Researcher: What is the target?

Modeller: It is elongation factor 1-beta, a protein synthesis factor, from a Thermoprotei archaeon. The site combines strand residues with neighbouring loops and has both hydrophobic and acidic side chains.

Researcher: Here is the target sequence: MSGGRVLVVVKVYPESPEVSIEDLIERIKSVLPQNISLEKSEIEEIGFGIKILRAYIVMPEEYEGGTSDIENKLLSTEGVSQIEIEYVTRLPS

And here is the starting nanobody: QVQLQESGGGLVQAGGSLRLSCAAAGRIKSKQLRGWFRQAPGKEREFVGTMLMKKGLLYYADSVKGRFIISRDNAKNTVYLQMNSLKPEDTAVYYCAARVLDPIIGIKFEYWGQGTQVTVSS

Folding the sequences together gives this model.
């Protein structure tokens, strides 16, 4: 299926303040399937020296398992404590 | 505007416990951090721990991990710091702090309490 693509924006909360956001980015890239890509990464400082990752993930609209599969893969990534889907939107064709 | 007031400090023997409270007064917007810092004489203020209030997610400095526990009572708008297995090096003035996003103007504000003394004797 070569249909639409979906942008999933996810906040990734590290296990501790000592976890490198750059390391998390690399680990996330390694757990994503070939047809899903991490298109953009932002570091958000939420206060008191705590940083989180905002990940912009693009996936096929008809990806098997949908966002739940992505959530599970992210949560299983070393150094990740929690994740939060911020929003999901269809990309223009 | 938010006002923070610490309480519960005092003198305790090494190995003992204390619970600090931080009551917040005033209108608190969603998506806030509540945290604890401490400052010993002659030293810079250091991070102790924080709670991300929306998710209840906790972060601690390595020096207190496993000994200090942050908790909350949303009905009283209060955050606690349970300090166990206290050591003389935990002696400091303890400050609570809040970082709050104002969703209307998009600016984050930091609020600090006036501090409460904790003294751990050997």
């Amino acid at each position: 299926m070569s249909g639409g693509r979906v942008l999933v924006v996810v906040k990734v909360y590290p296990e501790s303040p000592e976890v490198s956001i750059e390391d998390l980015i690399e680990r996330i890239k390694s757990v994503l399937p070939q047809n899903i890509s991490l298109e953009k990464s932002e570091i958000e400082e939420i206060g008191f020296g705590i940083k989180i990752l905002r990940a912009y993930i693009v996936m096929p609209e008809e990806y098997e398992g949908g966002t739940s599969d992505i959530e599970n893969k992210l949560l299983s990534t070393e150094g990740v404590s929690q994740i939060e889907i911020e929003y999901v939107t269809r990309l223009p064709s | 505007q938010v006002q923070l007031q610490e309480s519960g400090g005092g003198l305790v023997q090494a190995g003992g416990s204390l619970r600090l409270s931080c009551a917040a007064a005033g209108r608190i917007k969603s998506k806030q951090l509540r945290g604890w810092f401490r400052q010993a004489p002659g030293k810079e203020r250091e991070f102790v721990g924080t709670m991300l209030m929306k998710k209840g997610l906790l972060y601690y400095a390595d020096s207190v991990k496993g000994r200090f526990i942050i908790s909350r009572d949303n009905a009283k708008n209060t955050v606690y710091l349970q300090m166990n297995s206290l050591k003389p090096e935990d002696t400091a003035v303890y400050y609570c702090a809040a970082r709050v996003l104002d969703p209307i103007i998009g600016i984050k504000f930091e609020y600090w309490g006036q501090g409460t003394q904790v003294t751990v004797s050997s």

Where do they meet?

Modeller: Every structure and outcome here is computed, and none comes from an assay. Numbering is sequential along each chain, with no antibody scheme. The binder's Leu33, Phe37, Ala97 and Arg99 gather around the target's Phe48. Its CDR2 loop covers the target's Tyr13, the stretch from Pro14 to Pro17, Ile50, Gln82 and Glu84. Each variant is compared with the parent, the best design so far.

Researcher: What about replacing the binder's arginine 34 to methionine in CDR1, with glutamate 110 to aspartate in CDR3?

Modeller: The pair is expected to help and becomes the parent. Both positions only graze the target's Phe48, before and after. Elsewhere, binder Asp62 gains contact with the target's Glu18, while binder Leu33 leaves Ile46 and Lys54 loses its salt bridge to Glu84. These shifts don't explain the gain, and neither replacement can be credited alone.

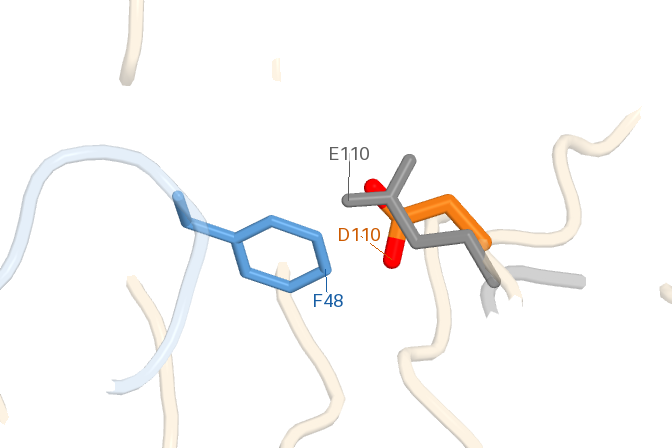
Glutamate 110 to aspartate beside the target's Phe48, with the old side chain gray, the new one orange and target residues blue. These views use one predicted model apiece and draw its polar contacts as dashes; the text goes by what most predictions agree on, which may be fewer bonds.

Researcher: And leucine 52 to valine, in CDR2?

Modeller: That is expected to help too, so it is carried forward. Leucine rests against the target's Tyr13 and Ile46, which the shorter valine hardly reaches. However, binder Leu33 recovers Ile46, and Lys54 takes over the Glu84 salt bridge from Lys55. A smaller side chain may let its neighbours settle better.

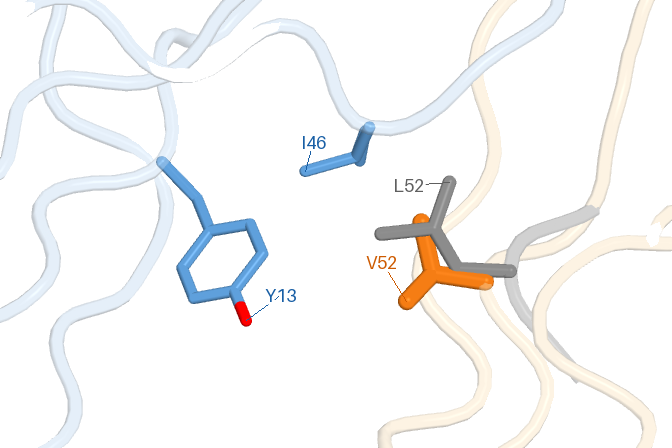
Leucine 52 to valine, with the target's Tyr13 and Ile46.

Researcher: Threonine 50 to asparagine, also in CDR2?

Modeller: It is expected to hurt badly. Threonine sits against the target's Ile50, whereas the variant has no reliable binding pose. Asparagine's polar amide probably suits that hydrophobic neighbour poorly.

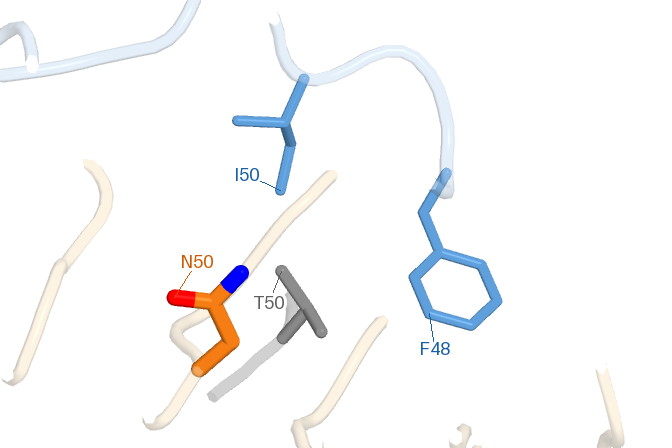
Threonine 50 to asparagine, with the target's Phe48 and Ile50.

Researcher: Threonine 50 to alanine, together with aspartate 110 to isoleucine?

Modeller: Again, this is expected to hurt a great deal. Alanine contacts the target's Phe48 instead of Ile50, and Ile110 remains peripheral. The binder's framework Phe47 also leaves Ile50, and its Lys55 and Asp62 lose Gln82 and Glu18. Uncovering Ile50 may matter, though the two replacements can't be separated.

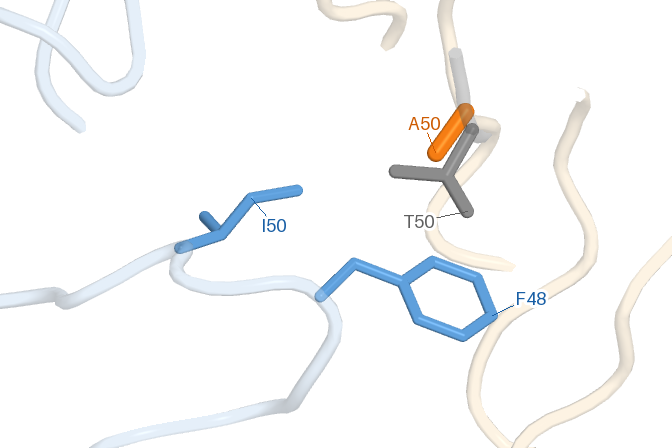
Threonine 50 to alanine, with the target's Phe48 and Ile50.

Researcher: What does alanine 97 to glutamate do in CDR3?

Modeller: Expect it to hurt severely. Both residues contact the target's Phe48, but glutamate brings bulk and charge against the ring. Binder Thr50 shifts from the target's Ile50 to Phe48, and binder Phe47 loses Ile50 too. A new hydrogen bond from binder Lys55 to the target's Ile83 backbone apparently doesn't compensate.

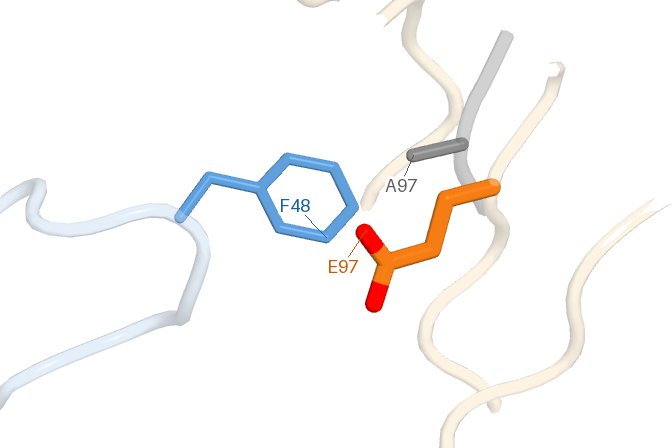
Alanine 97 to glutamate, with the target's Phe48.

Researcher: Glycine 35 to aspartate, in CDR1?

Modeller: This is expected to hurt heavily, and no convincing complex emerges. Glycine only skims the target's Phe48, but its lack of a side chain may leave room that the ring needs.

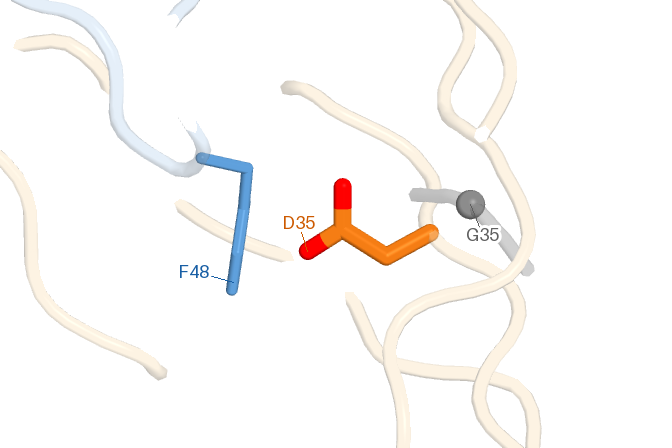
Glycine 35 to aspartate, with the target's Phe48.

Researcher: How about leucine 57 to glutamate in CDR2, plus alanine 97 to valine?

Modeller: Together they are expected to hurt substantially. Glu57 keeps leucine's contact with the target's Tyr13, adds Gln82 and forms a hydrogen bond to Ser81. Val97 still meets the target's Phe48, now joined by binder Thr50, while binder Lys55 loses Gln82. Extra contacts don't guarantee a better design, and either replacement could be responsible.

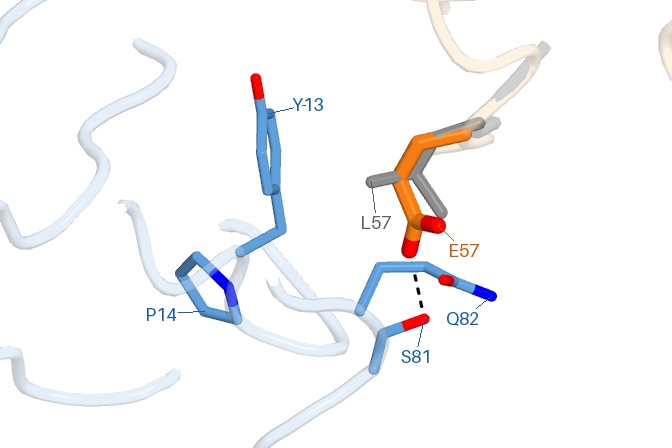
Leucine 57 to glutamate, with the target's Tyr13, Pro14, Ser81 and Gln82.

Researcher: Methionine 34 to asparagine, with tyrosine 59 to threonine in CDR2?

Modeller: The combination is expected to hurt greatly, leaving no dependable pose. Met34 is marginal to the interface. Tyr59, though, hydrogen-bonds to the target's Pro14 backbone and lies against Pro14, Glu15, Ser16, Pro17 and Ile50. That makes its loss the likelier cause, although this variant doesn't isolate it.

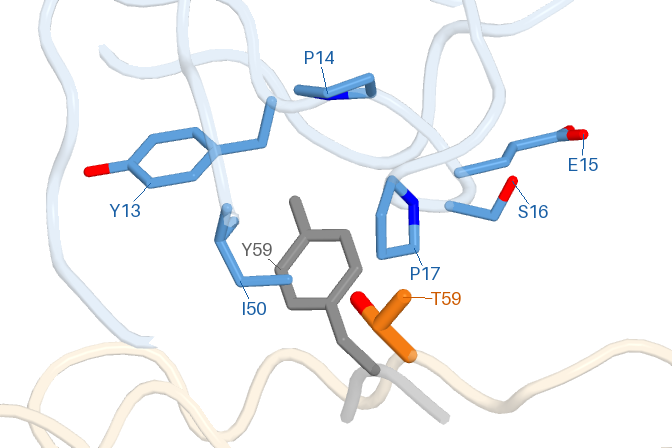
Tyrosine 59 to threonine, with the target's Tyr13 through Pro17 and Ile50.

Researcher: Tyrosine 59 to alanine, by itself?

Modeller: Even alone, it is expected to hurt badly, and the binder's placement becomes uncertain. A methyl group presumably can't replace either the ring's broad surface or the hydrogen bond to the target's Pro14.

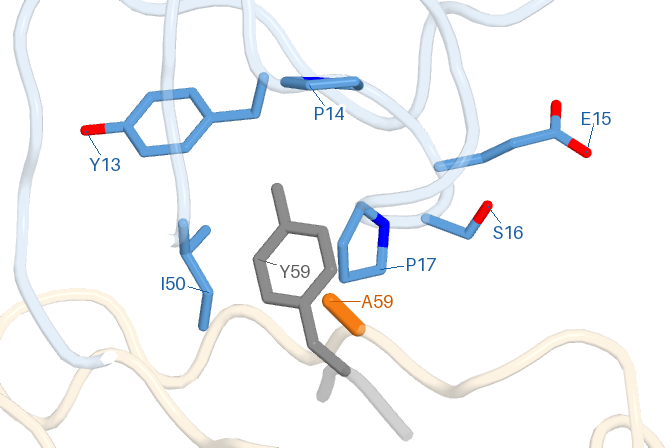
Tyrosine 59 to alanine, with the target's Tyr13 through Pro17 and Ile50.

Researcher: Glycine 35 to leucine and tyrosine 59 to valine?

Modeller: They are expected to hurt sharply, with no trustworthy pose to inspect. Leucine adds bulk near the target's Phe48 while valine removes the ring from the Pro14 to Pro17 stretch, so both could contribute.

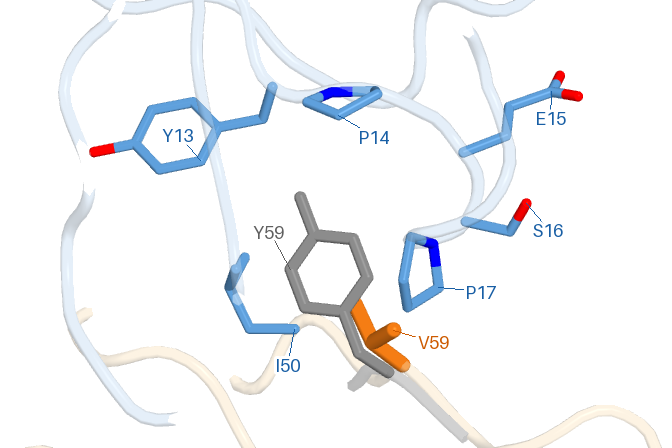
Tyrosine 59 to valine, with the variant laid onto the parent's pose beside the target's Tyr13 through Pro17 and Ile50.

Researcher: And tyrosine 59 to valine with glycine 35 left in place?

Modeller: It is still expected to hurt a lot, although a pose survives. Valine keeps the target's Ile50 but loses the hydrogen bond and everything from Pro14 to Pro17. Binder Phe47 picks up Pro17, and binder Lys55 moves from Tyr13 and Gln82 to Glu84. Hydrophobicity seems insufficient without tyrosine's reach.

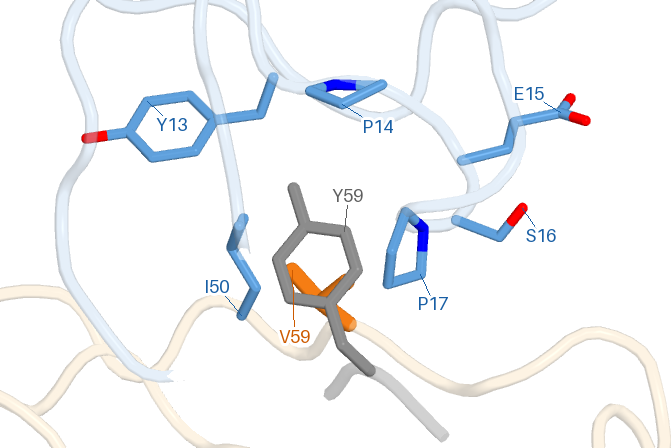
Tyrosine 59 to valine, with the target's Tyr13 through Pro17 and Ile50.

Researcher: Leucine 33 to isoleucine, in CDR1?

Modeller: That replacement is expected to hurt. Isoleucine keeps the target's Ile46, Gly47 and Phe48 and adds Ile50, while binder Asp110 and Trp112 gain Phe48. But binder Phe47 loses Phe48, and Thr50 loses Ile50. Branching nearer the backbone may disturb a fit that depends on shape.

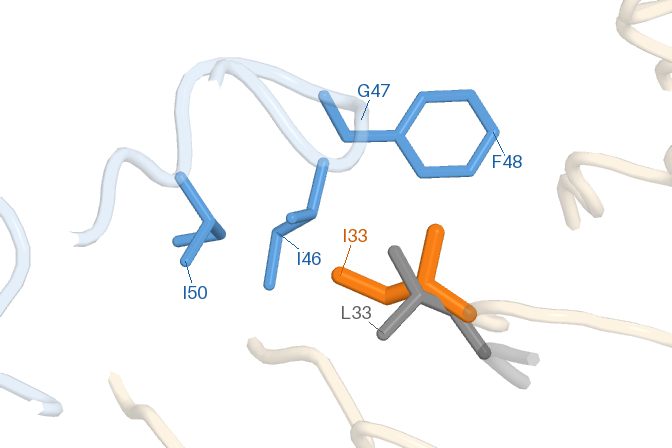
Leucine 33 to isoleucine, with the target's Ile46, Gly47, Phe48 and Ile50.

Researcher: Threonine 50 to serine?

Modeller: Serine is expected to hurt, though less than asparagine. It keeps the hydroxyl but only brushes the target's Phe48 and Ile50, and binder Arg99 loses Phe48. This suggests that threonine's methyl group supplies useful packing against Ile50.

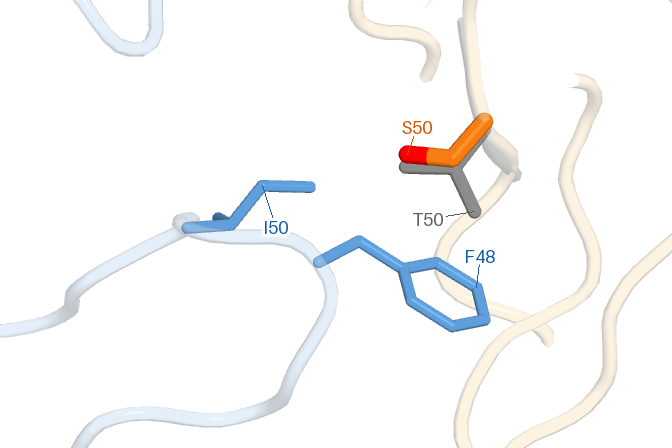
Threonine 50 to serine, with the target's Phe48 and Ile50.

Researcher: Lysine 54 to isoleucine, in CDR2?

Modeller: Expect that to hurt. Lysine forms a salt bridge with the target's Glu84, while isoleucine finds no lasting partner. Binder Lys55 and Asp62 also lose Gln82 and Glu18. A long, positively charged side chain seems suited to this acidic spot.

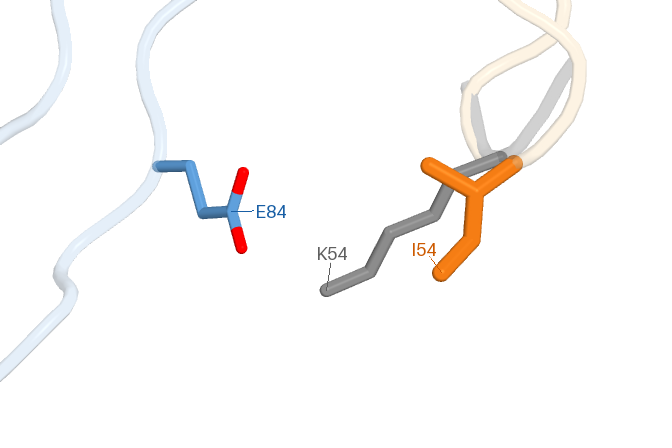
Lysine 54 to isoleucine, with the target's Glu84.

Researcher: Alanine 97 to leucine?

Modeller: It is expected to hurt considerably. Leucine still contacts the target's Phe48, and binder Thr50 gains that contact, as in the glutamate and valine variants. Because leucine is uncharged, size looks like the shared problem, perhaps pushing the ring towards Thr50.

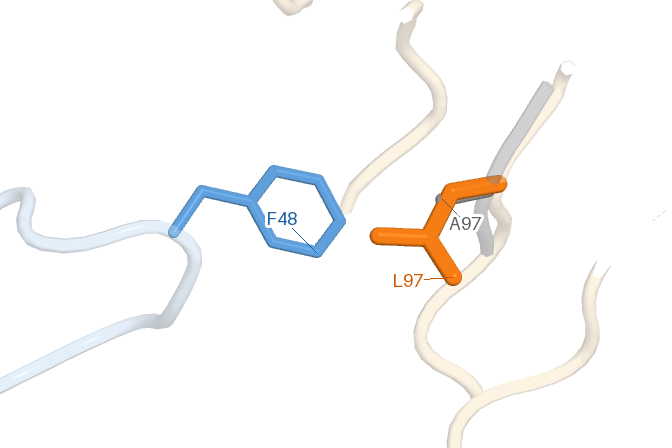
Alanine 97 to leucine, with the target's Phe48.

Researcher: Glycine 35 to alanine, with aspartate 110 to tryptophan?

Modeller: This pair is expected to hurt severely and yields no credible pose. Both original residues lie just at the edge of the target's Phe48, and both replacements add bulk. Crowding is plausible, but I can't assign it to either position.

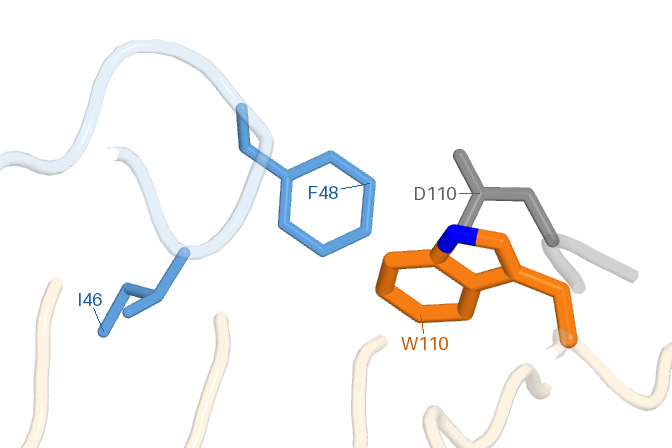
Aspartate 110 to tryptophan, with the target's Ile46 and Phe48.

Researcher: Alanine 98 to tryptophan, in CDR3?

Modeller: The change is expected to hurt. Tryptophan makes no more than alanine's glancing contact with the target's Phe48, while binder Phe47 loses Phe48 and Lys55 loses Tyr13. The large ring may unsettle its surroundings without adding useful interface.

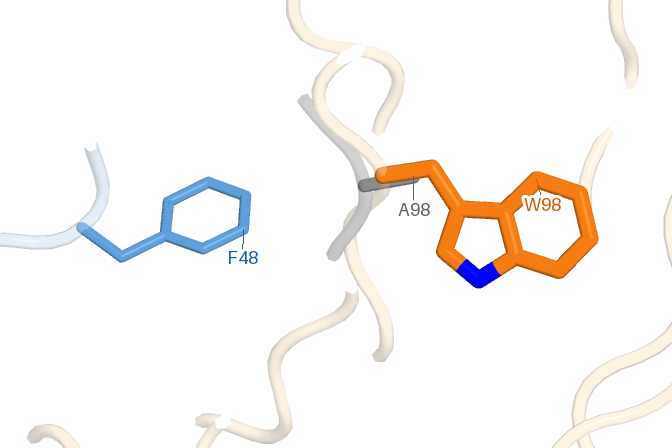
Alanine 98 to tryptophan, with the target's Phe48.

Researcher: Leucine 33 to phenylalanine?

Modeller: That is expected to hurt far more than isoleucine. Leucine fits against the target's Ile46, Gly47 and Phe48, but with phenylalanine no pose is convincing. The rigid ring is probably the wrong size and shape for the space.

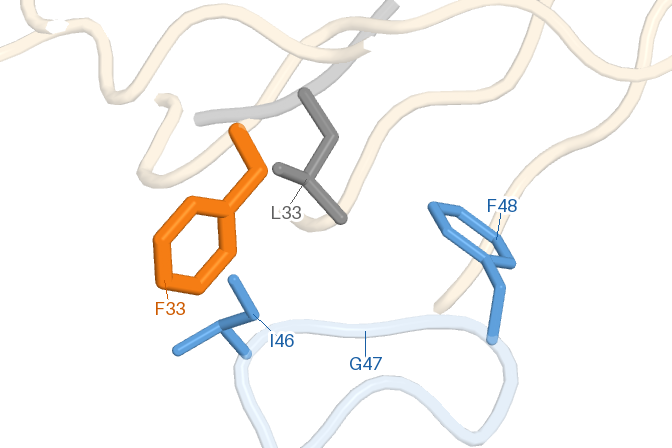
Leucine 33 to phenylalanine, with the target's Ile46, Gly47 and Phe48.

Researcher: Lysine 55 to leucine, in CDR2?

Modeller: This is expected to help, and the variant becomes the parent. Leucine gives up lysine's contact with the target's Gln82 but keeps Tyr13, and binder Lys54 now packs against Glu84 as well as pairing with its charge. A nonpolar side chain may suit the tyrosine ring better, leaving the acid to Lys54.

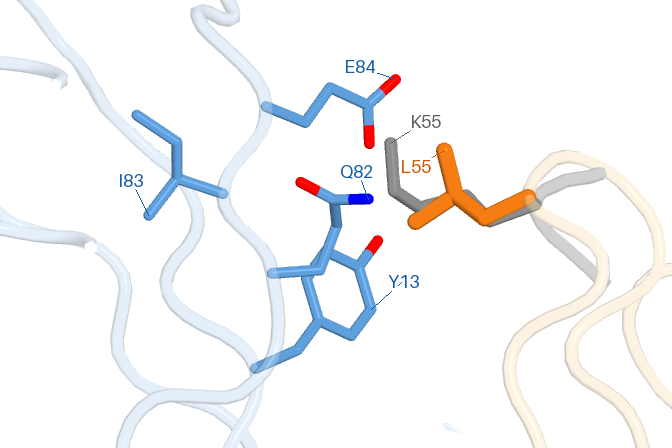
Lysine 55 to leucine, with the target's Tyr13, Gln82, Ile83 and Glu84.

Researcher: Which design is best overall?

Modeller: That one, carrying arginine 34 to methionine, leucine 52 to valine, lysine 55 to leucine and glutamate 110 to aspartate. It is predicted to bind far better than the start, with a confidently modelled interface.

Its sequence is: QVQLQESGGGLVQAGGSLRLSCAAAGRIKSKQLMGWFRQAPGKEREFVGTMVMKLGLLYYADSVKGRFIISRDNAKNTVYLQMNSLKPEDTAVYYCAARVLDPIIGIKFDYWGQGTQVTVSS

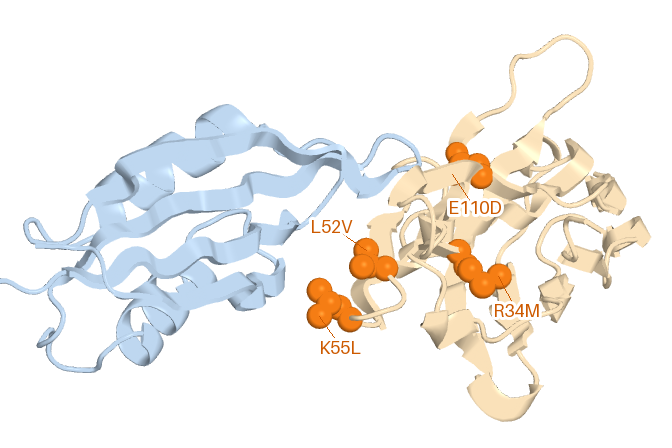
The final complex, with the target pale blue, the binder pale orange and side chains that differ from the start as orange spheres.

Researcher: So what does this target want from a binder?

Modeller: The predictions favor a close hydrophobic fit around the target's Phe48, made by binder Leu33, Phe37, Phe47, Ala97 and Arg99, with glycine at 35 and alanine at 98 kept small. They favor threonine at binder position 50 against the target's Ile50, and tyrosine at 59 to cover Pro14 through Pro17 and bond to the backbone.

The target's Tyr13 is covered by leucines at binder positions 55 and 57, with the smaller valine preferred at 52, and its Glu84 favors a lysine at 54. The predictions argue against adding bulk or charge beside the target's Phe48, reshaping the binder's Leu33, shrinking its Tyr59 or removing its Lys54 salt bridge.